The target was a peptidylprolyl isomerase from Pterygota.

Target sequence: MVKKTLQGGVAIEDLKIGNGPVAKPGRMVSVYYIGRLKQNNKSFDSTQQGPGFKFRLGSNEVIKGWDLGVAGMKVGGKRKIVCPPHMAYGSKGSPPVIPPNSTLVFEVELKGVN

Starting nanobody (VHH), numbered sequentially along the chain: QVQLQESGGGLVQAGGSLRLSCAASGRTFSLSLMGWFRQAPGKEREFVAAVLRVDGTTYYADSVKGRFTISRDNAKNTVFLQMNSLKPEDTAVYYCAGEHLLAVDTKGTPRSYWGKGTQVTVSS

Predicted complex (target, then binder):
Amino acid sequence: MVKKTLQGGVAIEDLKIGNGPVAKPGRMVSVYYIGRLKQNNKSFDSTQQGPGFKFRLGSNEVIKGWDLGVAGMKVGGKRKIVCPPHMAYGSKGSPPVIPPNSTLVFEVELKGVN
Amino acid sequence: QVQLQESGGGLVQAGGSLRLSCAASGRTFSLSLMGWFRQAPGKEREFVAAVLRVDGTTYYADSVKGRFTISRDNAKNTVFLQMNSLKPEDTAVYYCAGEHLLAVDTKGTPRSYWGKGTQVTVSS
């Protein structure tokens, strides 16, 4: 599996390459995911059932690391995305769940593109 | 759109108990964190308790530990706050709040949702 480092230090690794439509900026995407704090591997959020979590890619509706890291996935694909703090919640974090300066690790499965 | 509706507030004597409920509705409702804040007259809104959807982890302000218990029914998208051993200092408007830890507002902070609040009054 090839690891890549994107702008801002966002790291991605495709765990599975999908066969469907490509997630491009401007498109509505639907995902399953698990998010964890890198420091202790504790999960803070997930959606793994139903229609998935939907957002418009590239539109600042999600943390910056996701707008960069989900782009280019194909439906059916699964990707590990590592977001350094400045591509997530930075020095403020989101207490009490996400401490200051947290690196967030995600496994994301692209379920749909519209 | 996510909407939060509180219930269960009221007047109670010191030492008594109340149970607050907050029902969440909306098509994309899968809030990562749900909880309660409170605001007494002339004071800033303060955190009370929260519970994480993914594994049920709870968080409490020191002022309520041992007296309040937060719980969550994910199937009904409802969070509860059991308030025991109430003191006059607990008198406040209690607000249900929820947060999606990936969706952000225009400032890049987690998108949050707030109820209208329910009054809890604890008499001596």

All structures and binding effects described here came from computation rather than experiment.

The first variant combined p.Ser32Ala in CDR1 with p.Gly108Arg in CDR3 and left predicted affinity essentially unchanged. Ala32 still rested against the target's Asp45 but could not form serine's hydrogen bond. Arg108 gained a hydrogen bond to the target's Asn60 while placing its positive charge near that of Lys64. Gains and losses may have cancelled, and the starting design remained the current lead.

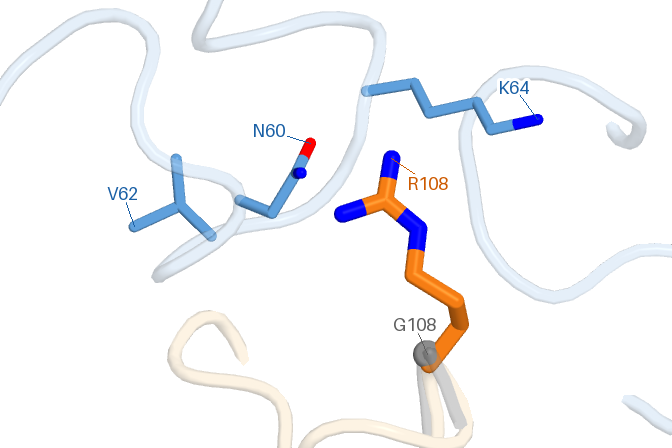
The p.Gly108Arg site with target Asn60, Val62 and Lys64, showing the old side chain in gray, the new one in orange and the target in blue. In every panel, a dashed line is a polar contact in that particular model; the discussion ignores those that don't recur across predictions.

With p.Ser32His, p.Arg53His, p.Tyr59Ile and p.His100Leu, predicted affinity fell sharply. The original residues had engaged the target's Asp45, Ser46 backbone, Pro96–Val97 pair and Phe53, respectively. The variant could not be placed reliably on the target, so the loss could not be traced to any one contact.

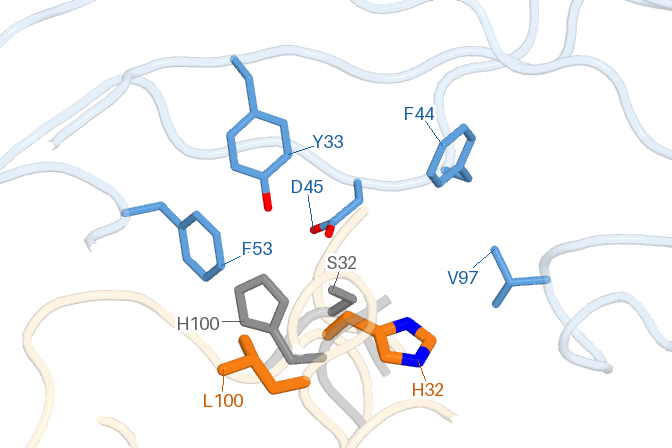
The p.Ser32His and p.His100Leu sites with target Tyr33, Phe44, Asp45, Phe53 and Val97.

A variant carrying p.Leu33Phe, p.Leu52Tyr, p.Tyr59Asn and p.Leu102Ala ranked far lower and yielded no dependable binding geometry. Leu102 in CDR3 had sat in a hydrophobic pocket formed by the target's Tyr33, Ile63, Trp66 and Phe106, which alanine would probably underfill. The other three mutations all altered residues that had touched the target's Val97.

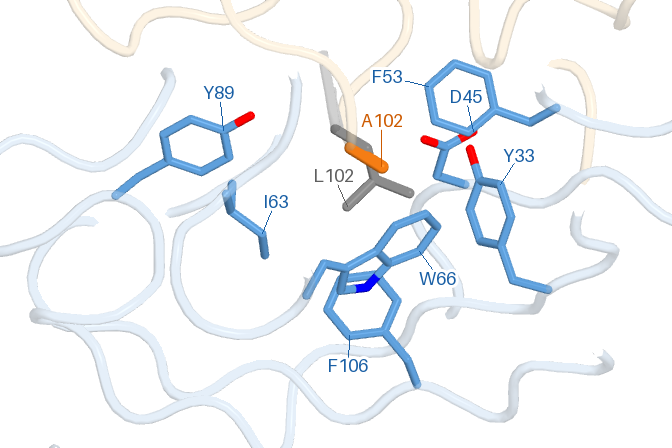
The p.Leu102Ala site with target Tyr33, Ile63, Trp66 and Phe106.

Together, p.Leu52Met and p.Val104Arg were predicted to impair binding severely. Met52 in CDR2 still met the target's Phe44 and Val97, and Arg104 kept valine's contacts while adding a hydrogen bond to the backbone of target Ala88. The binder's Thr57, however, lost its hold on target Lys42. The contacts only partly explained the outcome, although placing a charge against the target's nonpolar Val62 and Ile63 may have been costly.

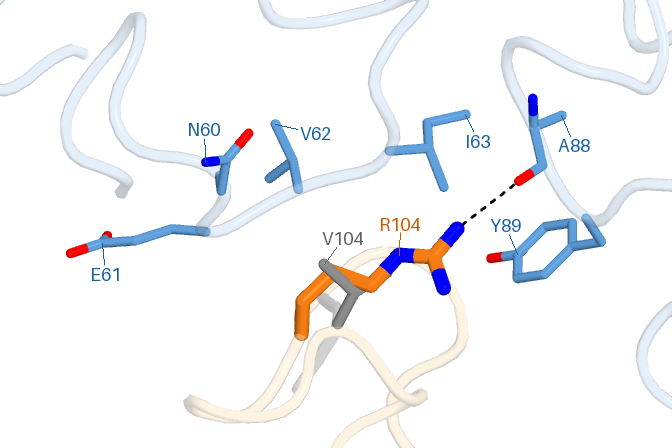
The p.Val104Arg site with target Glu61, Val62, Ile63, Ala88 and Tyr89.

The pairing of p.Leu52Val with p.His100Tyr lowered predicted affinity substantially. The shorter Val52 only grazed the target's Phe44 and Val97, and Tyr100 did not maintain histidine's contact with target Phe53. The binder's Leu101 also left Phe44, suggesting that nonpolar packing had loosened across both CDR2 and CDR3.

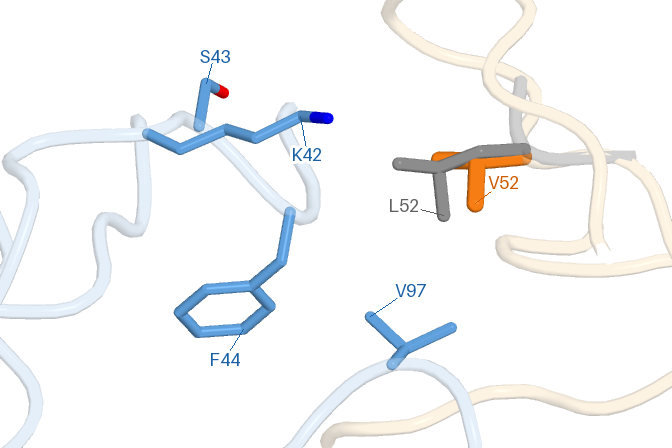
The p.Leu52Val site with target Lys42, Ser43, Phe44 and Val97.

Introducing p.Ser32Tyr and p.Tyr59Phe produced a much lower ranking, and no trustworthy complex emerged. Tyrosine may have been too bulky for the place serine had occupied beside the target's Asp45. Phenylalanine removed only a hydroxyl from the ring that had lain against target Pro96 and Val97, but its effect could not be separated.

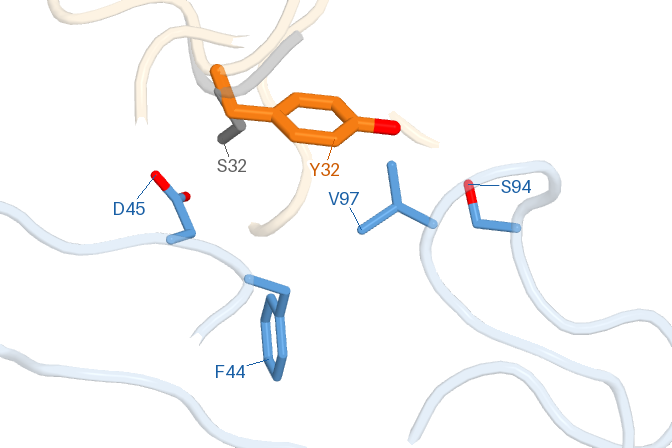
The p.Ser32Tyr site with target Phe44, Asp45, Ser94 and Val97.

When p.Glu99Gln and p.Val104Leu were made in CDR3, predicted affinity rose. Gln99 gave up glutamate's hydrogen bond to the target's Ser94. Leu104 no longer touched target Tyr89 but kept the backbone hydrogen bond to Glu61 and the packing along Glu61–Ile63, while the binder's Leu102 and Ala103 reached target Phe53. This resettling of the loop may have outweighed the contacts lost, and the variant became the current lead.

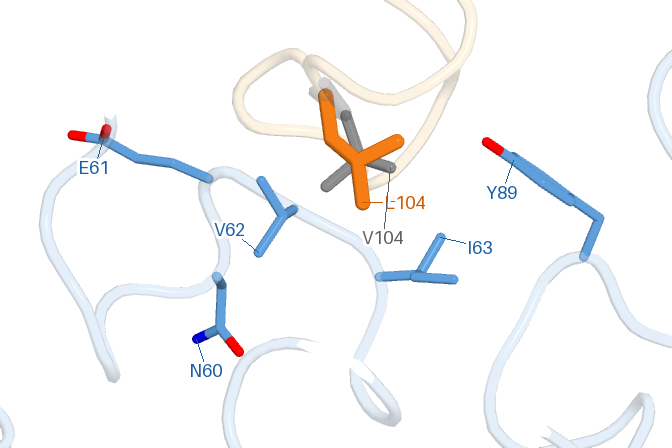
The p.Val104Leu site with target Asn60, Glu61, Val62, Ile63 and Tyr89.

The mutations p.Ser32Leu and p.Tyr59Gln were predicted to weaken binding greatly. Leu32 lost the hydrogen bond to the target's Asp45, and Gln59 touched Pro96 but no longer Val97, plausibly because an amide offers less nonpolar surface than a ring. The binder's Asp55 and Thr57 also lost their salt bridge and hydrogen bond to target Lys42.

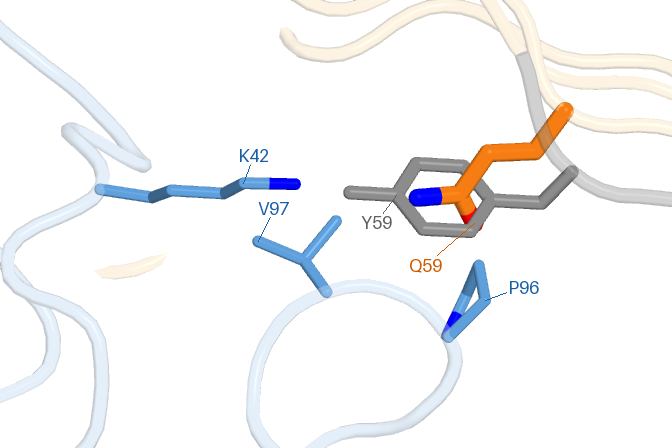
The p.Tyr59Gln site with target Lys42, Pro96 and Val97.

Combining p.Tyr59Ser with p.Leu104Ile gave a variant that ranked well below the current lead. Ile104 kept leucine's contacts and added the target's Asn60 and Tyr89, whereas the small Ser59 scarcely reached Pro96 and left Val97 altogether. Removal of the aromatic ring therefore seemed the likelier cause.

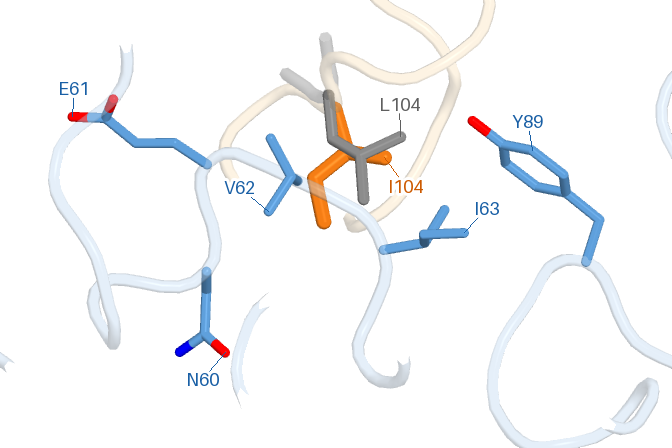
The p.Leu104Ile site with target Asn60, Glu61, Val62, Ile63 and Tyr89.

The variant with p.Leu33Met and p.Thr57Ser ranked about level with the current lead and was not retained. Met33 made only glancing contact with the target's Val97, where leucine had packed. Ser57 lost threonine's packing against target Lys42 but preserved the hydrogen bond, suggesting that neither peripheral packing contact contributed much.

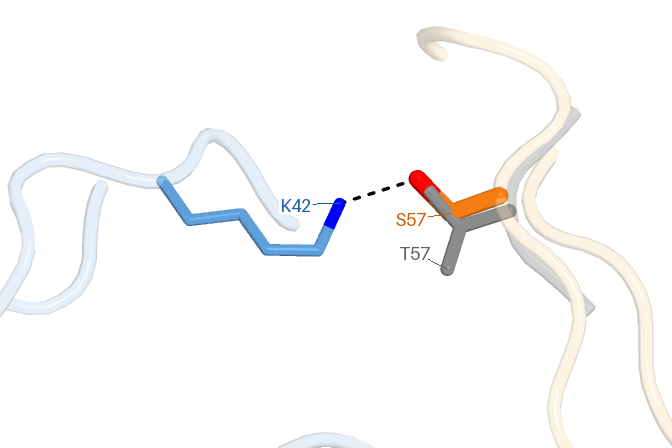
The p.Thr57Ser site with target Lys42.

For p.Leu52Met, p.His100Arg, p.Leu101Pro and p.Leu104Tyr together, predicted affinity dropped steeply, and the binding mode was left uncertain. Leu101 had packed against the target's Val97 and hydrogen-bonded through its backbone to Tyr89. Proline lacks an amide hydrogen and restricts the backbone, so it may have distorted CDR3, but the other three mutations also replaced interface residues.

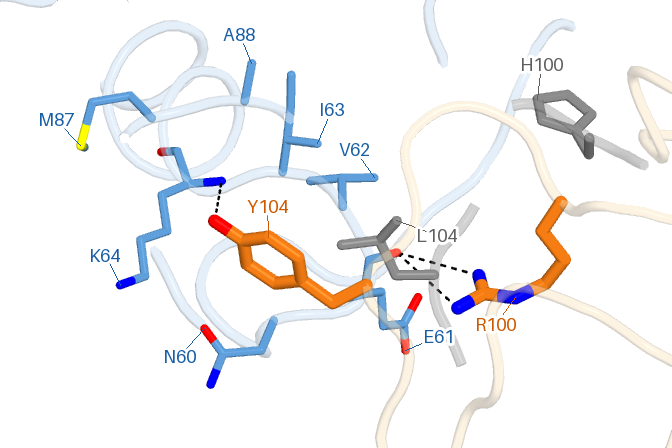
The p.Leu104Tyr and p.His100Arg sites with target Asn60, Glu61, Val62, Ile63 and Ala88.

Within CDR2, p.Leu52Arg and p.Val54Leu were predicted to impair binding markedly. Leu54 retained valine's contacts with the target's Ser43–Asp45, but Arg52 traded packing on Phe44 for a hydrogen bond to the Ser43 backbone. The binder's salt bridge and hydrogen bond to target Lys42 also disappeared. A long, charged side chain probably suited this nonpolar site poorly.

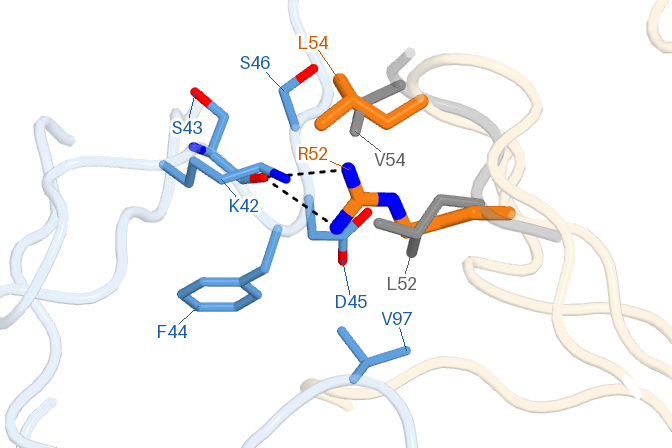
The p.Val54Leu and p.Leu52Arg sites with target Lys42, Ser43, Phe44, Asp45 and Val97.

A variant bearing p.Phe29Ser in CDR1 and p.Arg53Asp in CDR2 ranked higher and became the current lead. Phe29 had merely brushed the target's Phe53, the binder's Arg53 had by then lacked a persistent partner, and neither replacement made a stable contact. Elsewhere, the binder's Leu102 regained target Ile63 while its Leu33 left Val97. These small shifts did not clearly account for the gain.

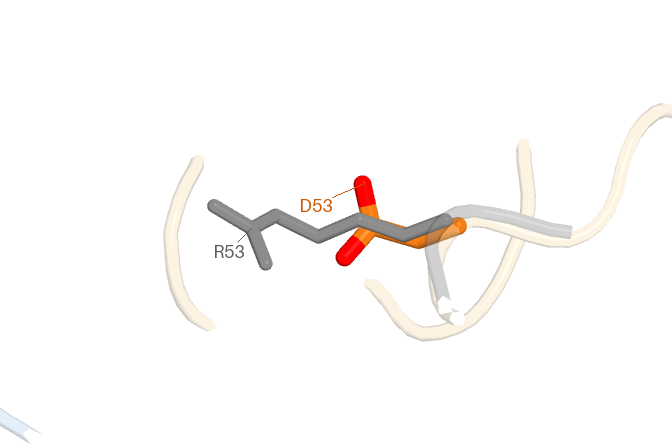
The p.Arg53Asp site, with no target residue near enough to be drawn.

Predicted affinity declined heavily with p.Tyr59Arg and p.Leu102Gly. Arg59 abandoned the target's Pro96 and Val97, while glycine, having no side chain, vacated the pocket lined by target Tyr33, Trp66 and Phe106. Two separate hydrophobic contacts were thus removed at once, and either could have driven the loss.

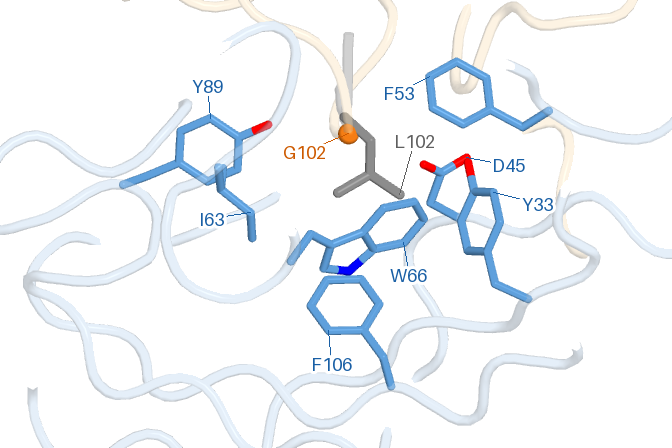
The p.Leu102Gly site with target Tyr33, Phe53, Ile63, Trp66 and Phe106.

The combination of p.Ser32Asn and p.Pro110Leu ranked far below the current lead. Asn32 still hydrogen-bonded to the target's Asp45 and Leu110 still lay against Tyr89, so the local contacts offered little explanation. The binder's His100 and Leu102 did lose target Phe53, although other contacts formed, perhaps because CDR3 shifted without its rigid proline.

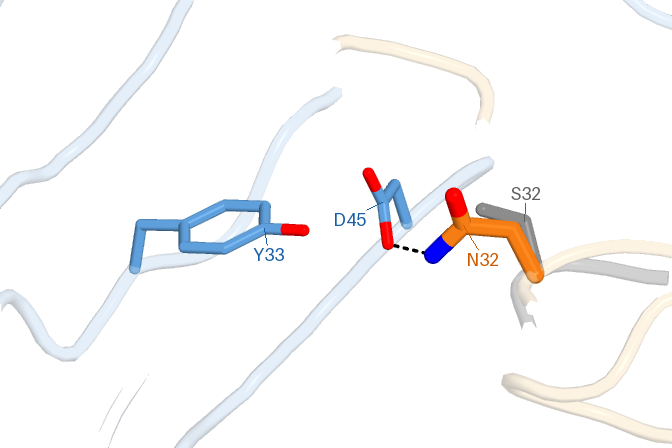
The p.Ser32Asn site with target Tyr33 and Asp45.

Four CDR3 mutations, p.Gln99Ile, p.Leu102Val, p.Leu104Ile and p.Ser112Thr, were together predicted to improve binding. Val102 stayed against the target's Tyr33, Trp66 and Phe106, exchanged packing on Phe53 and Ile63 for Val62, and formed a backbone hydrogen bond with Ile63. Ile104 added target Asn60 and Tyr89, and the binder's Leu101 regained Phe44 and Ile98. Ile99 and Thr112 made no lasting contact. The β-branched side chains may have seated the loop more snugly, though no mutation was tested alone. This variant became the current lead.

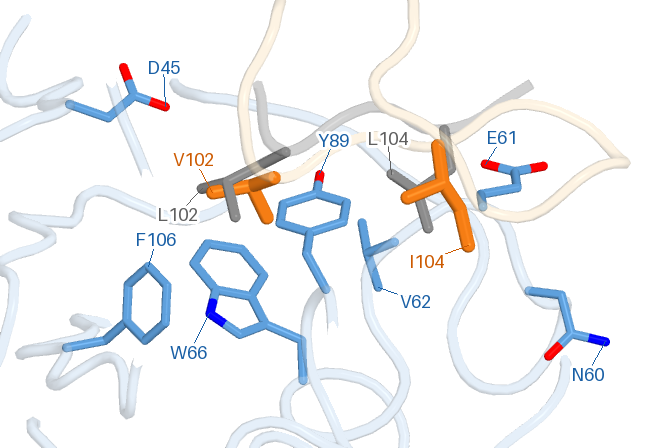
The p.Leu102Val and p.Leu104Ile sites with target Asn60, Glu61, Val62, Trp66, Tyr89 and Phe106.

Adding p.Thr58Ile in CDR2 and p.Arg111Lys in CDR3 made no appreciable difference to predicted affinity, and neither was kept. Position 58 lacked a regular target partner before and after, and Lys111 lost only arginine's faint contact with target Glu61, consistent with both lying outside the core interface.

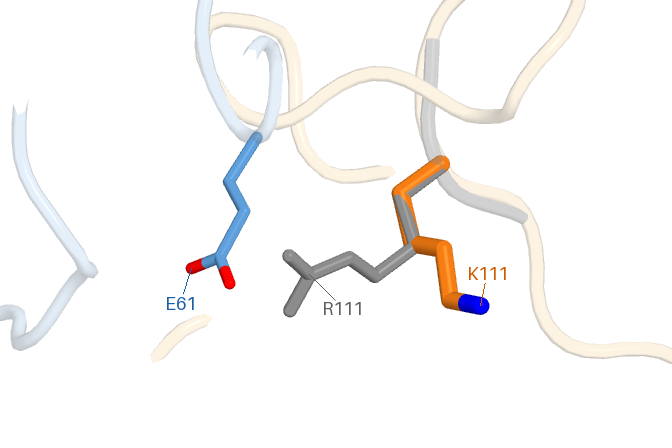
The p.Arg111Lys site with target Glu61.

The best design overall therefore differed from the start by p.Phe29Ser, p.Arg53Asp, p.Glu99Ile, p.Leu102Val, p.Val104Ile and p.Ser112Thr. It ranked far higher than the starting nanobody, and its interface was modelled with confidence.

Final sequence: QVQLQESGGGLVQAGGSLRLSCAASGRTSSLSLMGWFRQAPGKEREFVAAVLDVDGTTYYADSVKGRFTISRDNAKNTVFLQMNSLKPEDTAVYYCAGIHLVAIDTKGTPRTYWGKGTQVTVSS

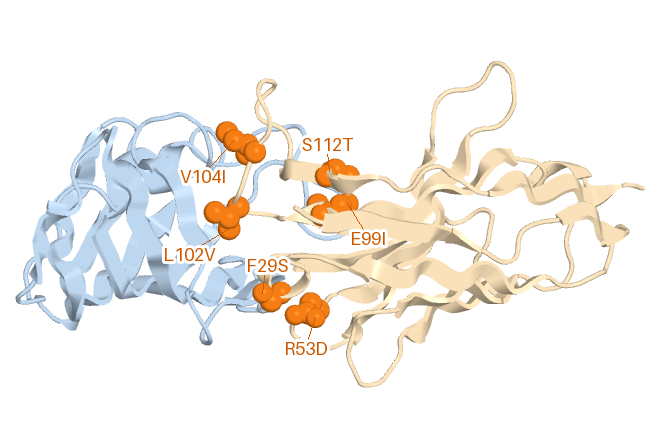
The final complex, with the target in pale blue, the binder in pale orange and the side chains that differ from the start as orange spheres.

Overall, the predictions favored an interface centred on aliphatic CDR3 residues. Binder position 102 suited valine or leucine in the target's Tyr33, Trp66 and Phe106 pocket, position 104 suited isoleucine or leucine along Glu61–Ile63, and Leu101 covered Phe44, Val97 and Ile98. Backbone hydrogen bonds to target Ile63, Glu61 and Tyr89 accompanied this packing. Around that core, the predictions favored retaining the binder's Leu52 against Phe44 and Val97, Tyr59 against Pro96 and Val97, His100 against Phe53, Pro110 against Tyr89, and a small residue at position 32 beside Asp45.

Every variant that replaced the binder's Leu52, Tyr59 or His100 ranked far lower. So did those with a residue larger than serine at 32, proline at 101, alanine or glycine at 102, or arginine or tyrosine at 104. Because mutations always came in groups, these patterns remained inferences, but they argued for preserving close nonpolar packing and against sacrificing it for an extra hydrogen bond.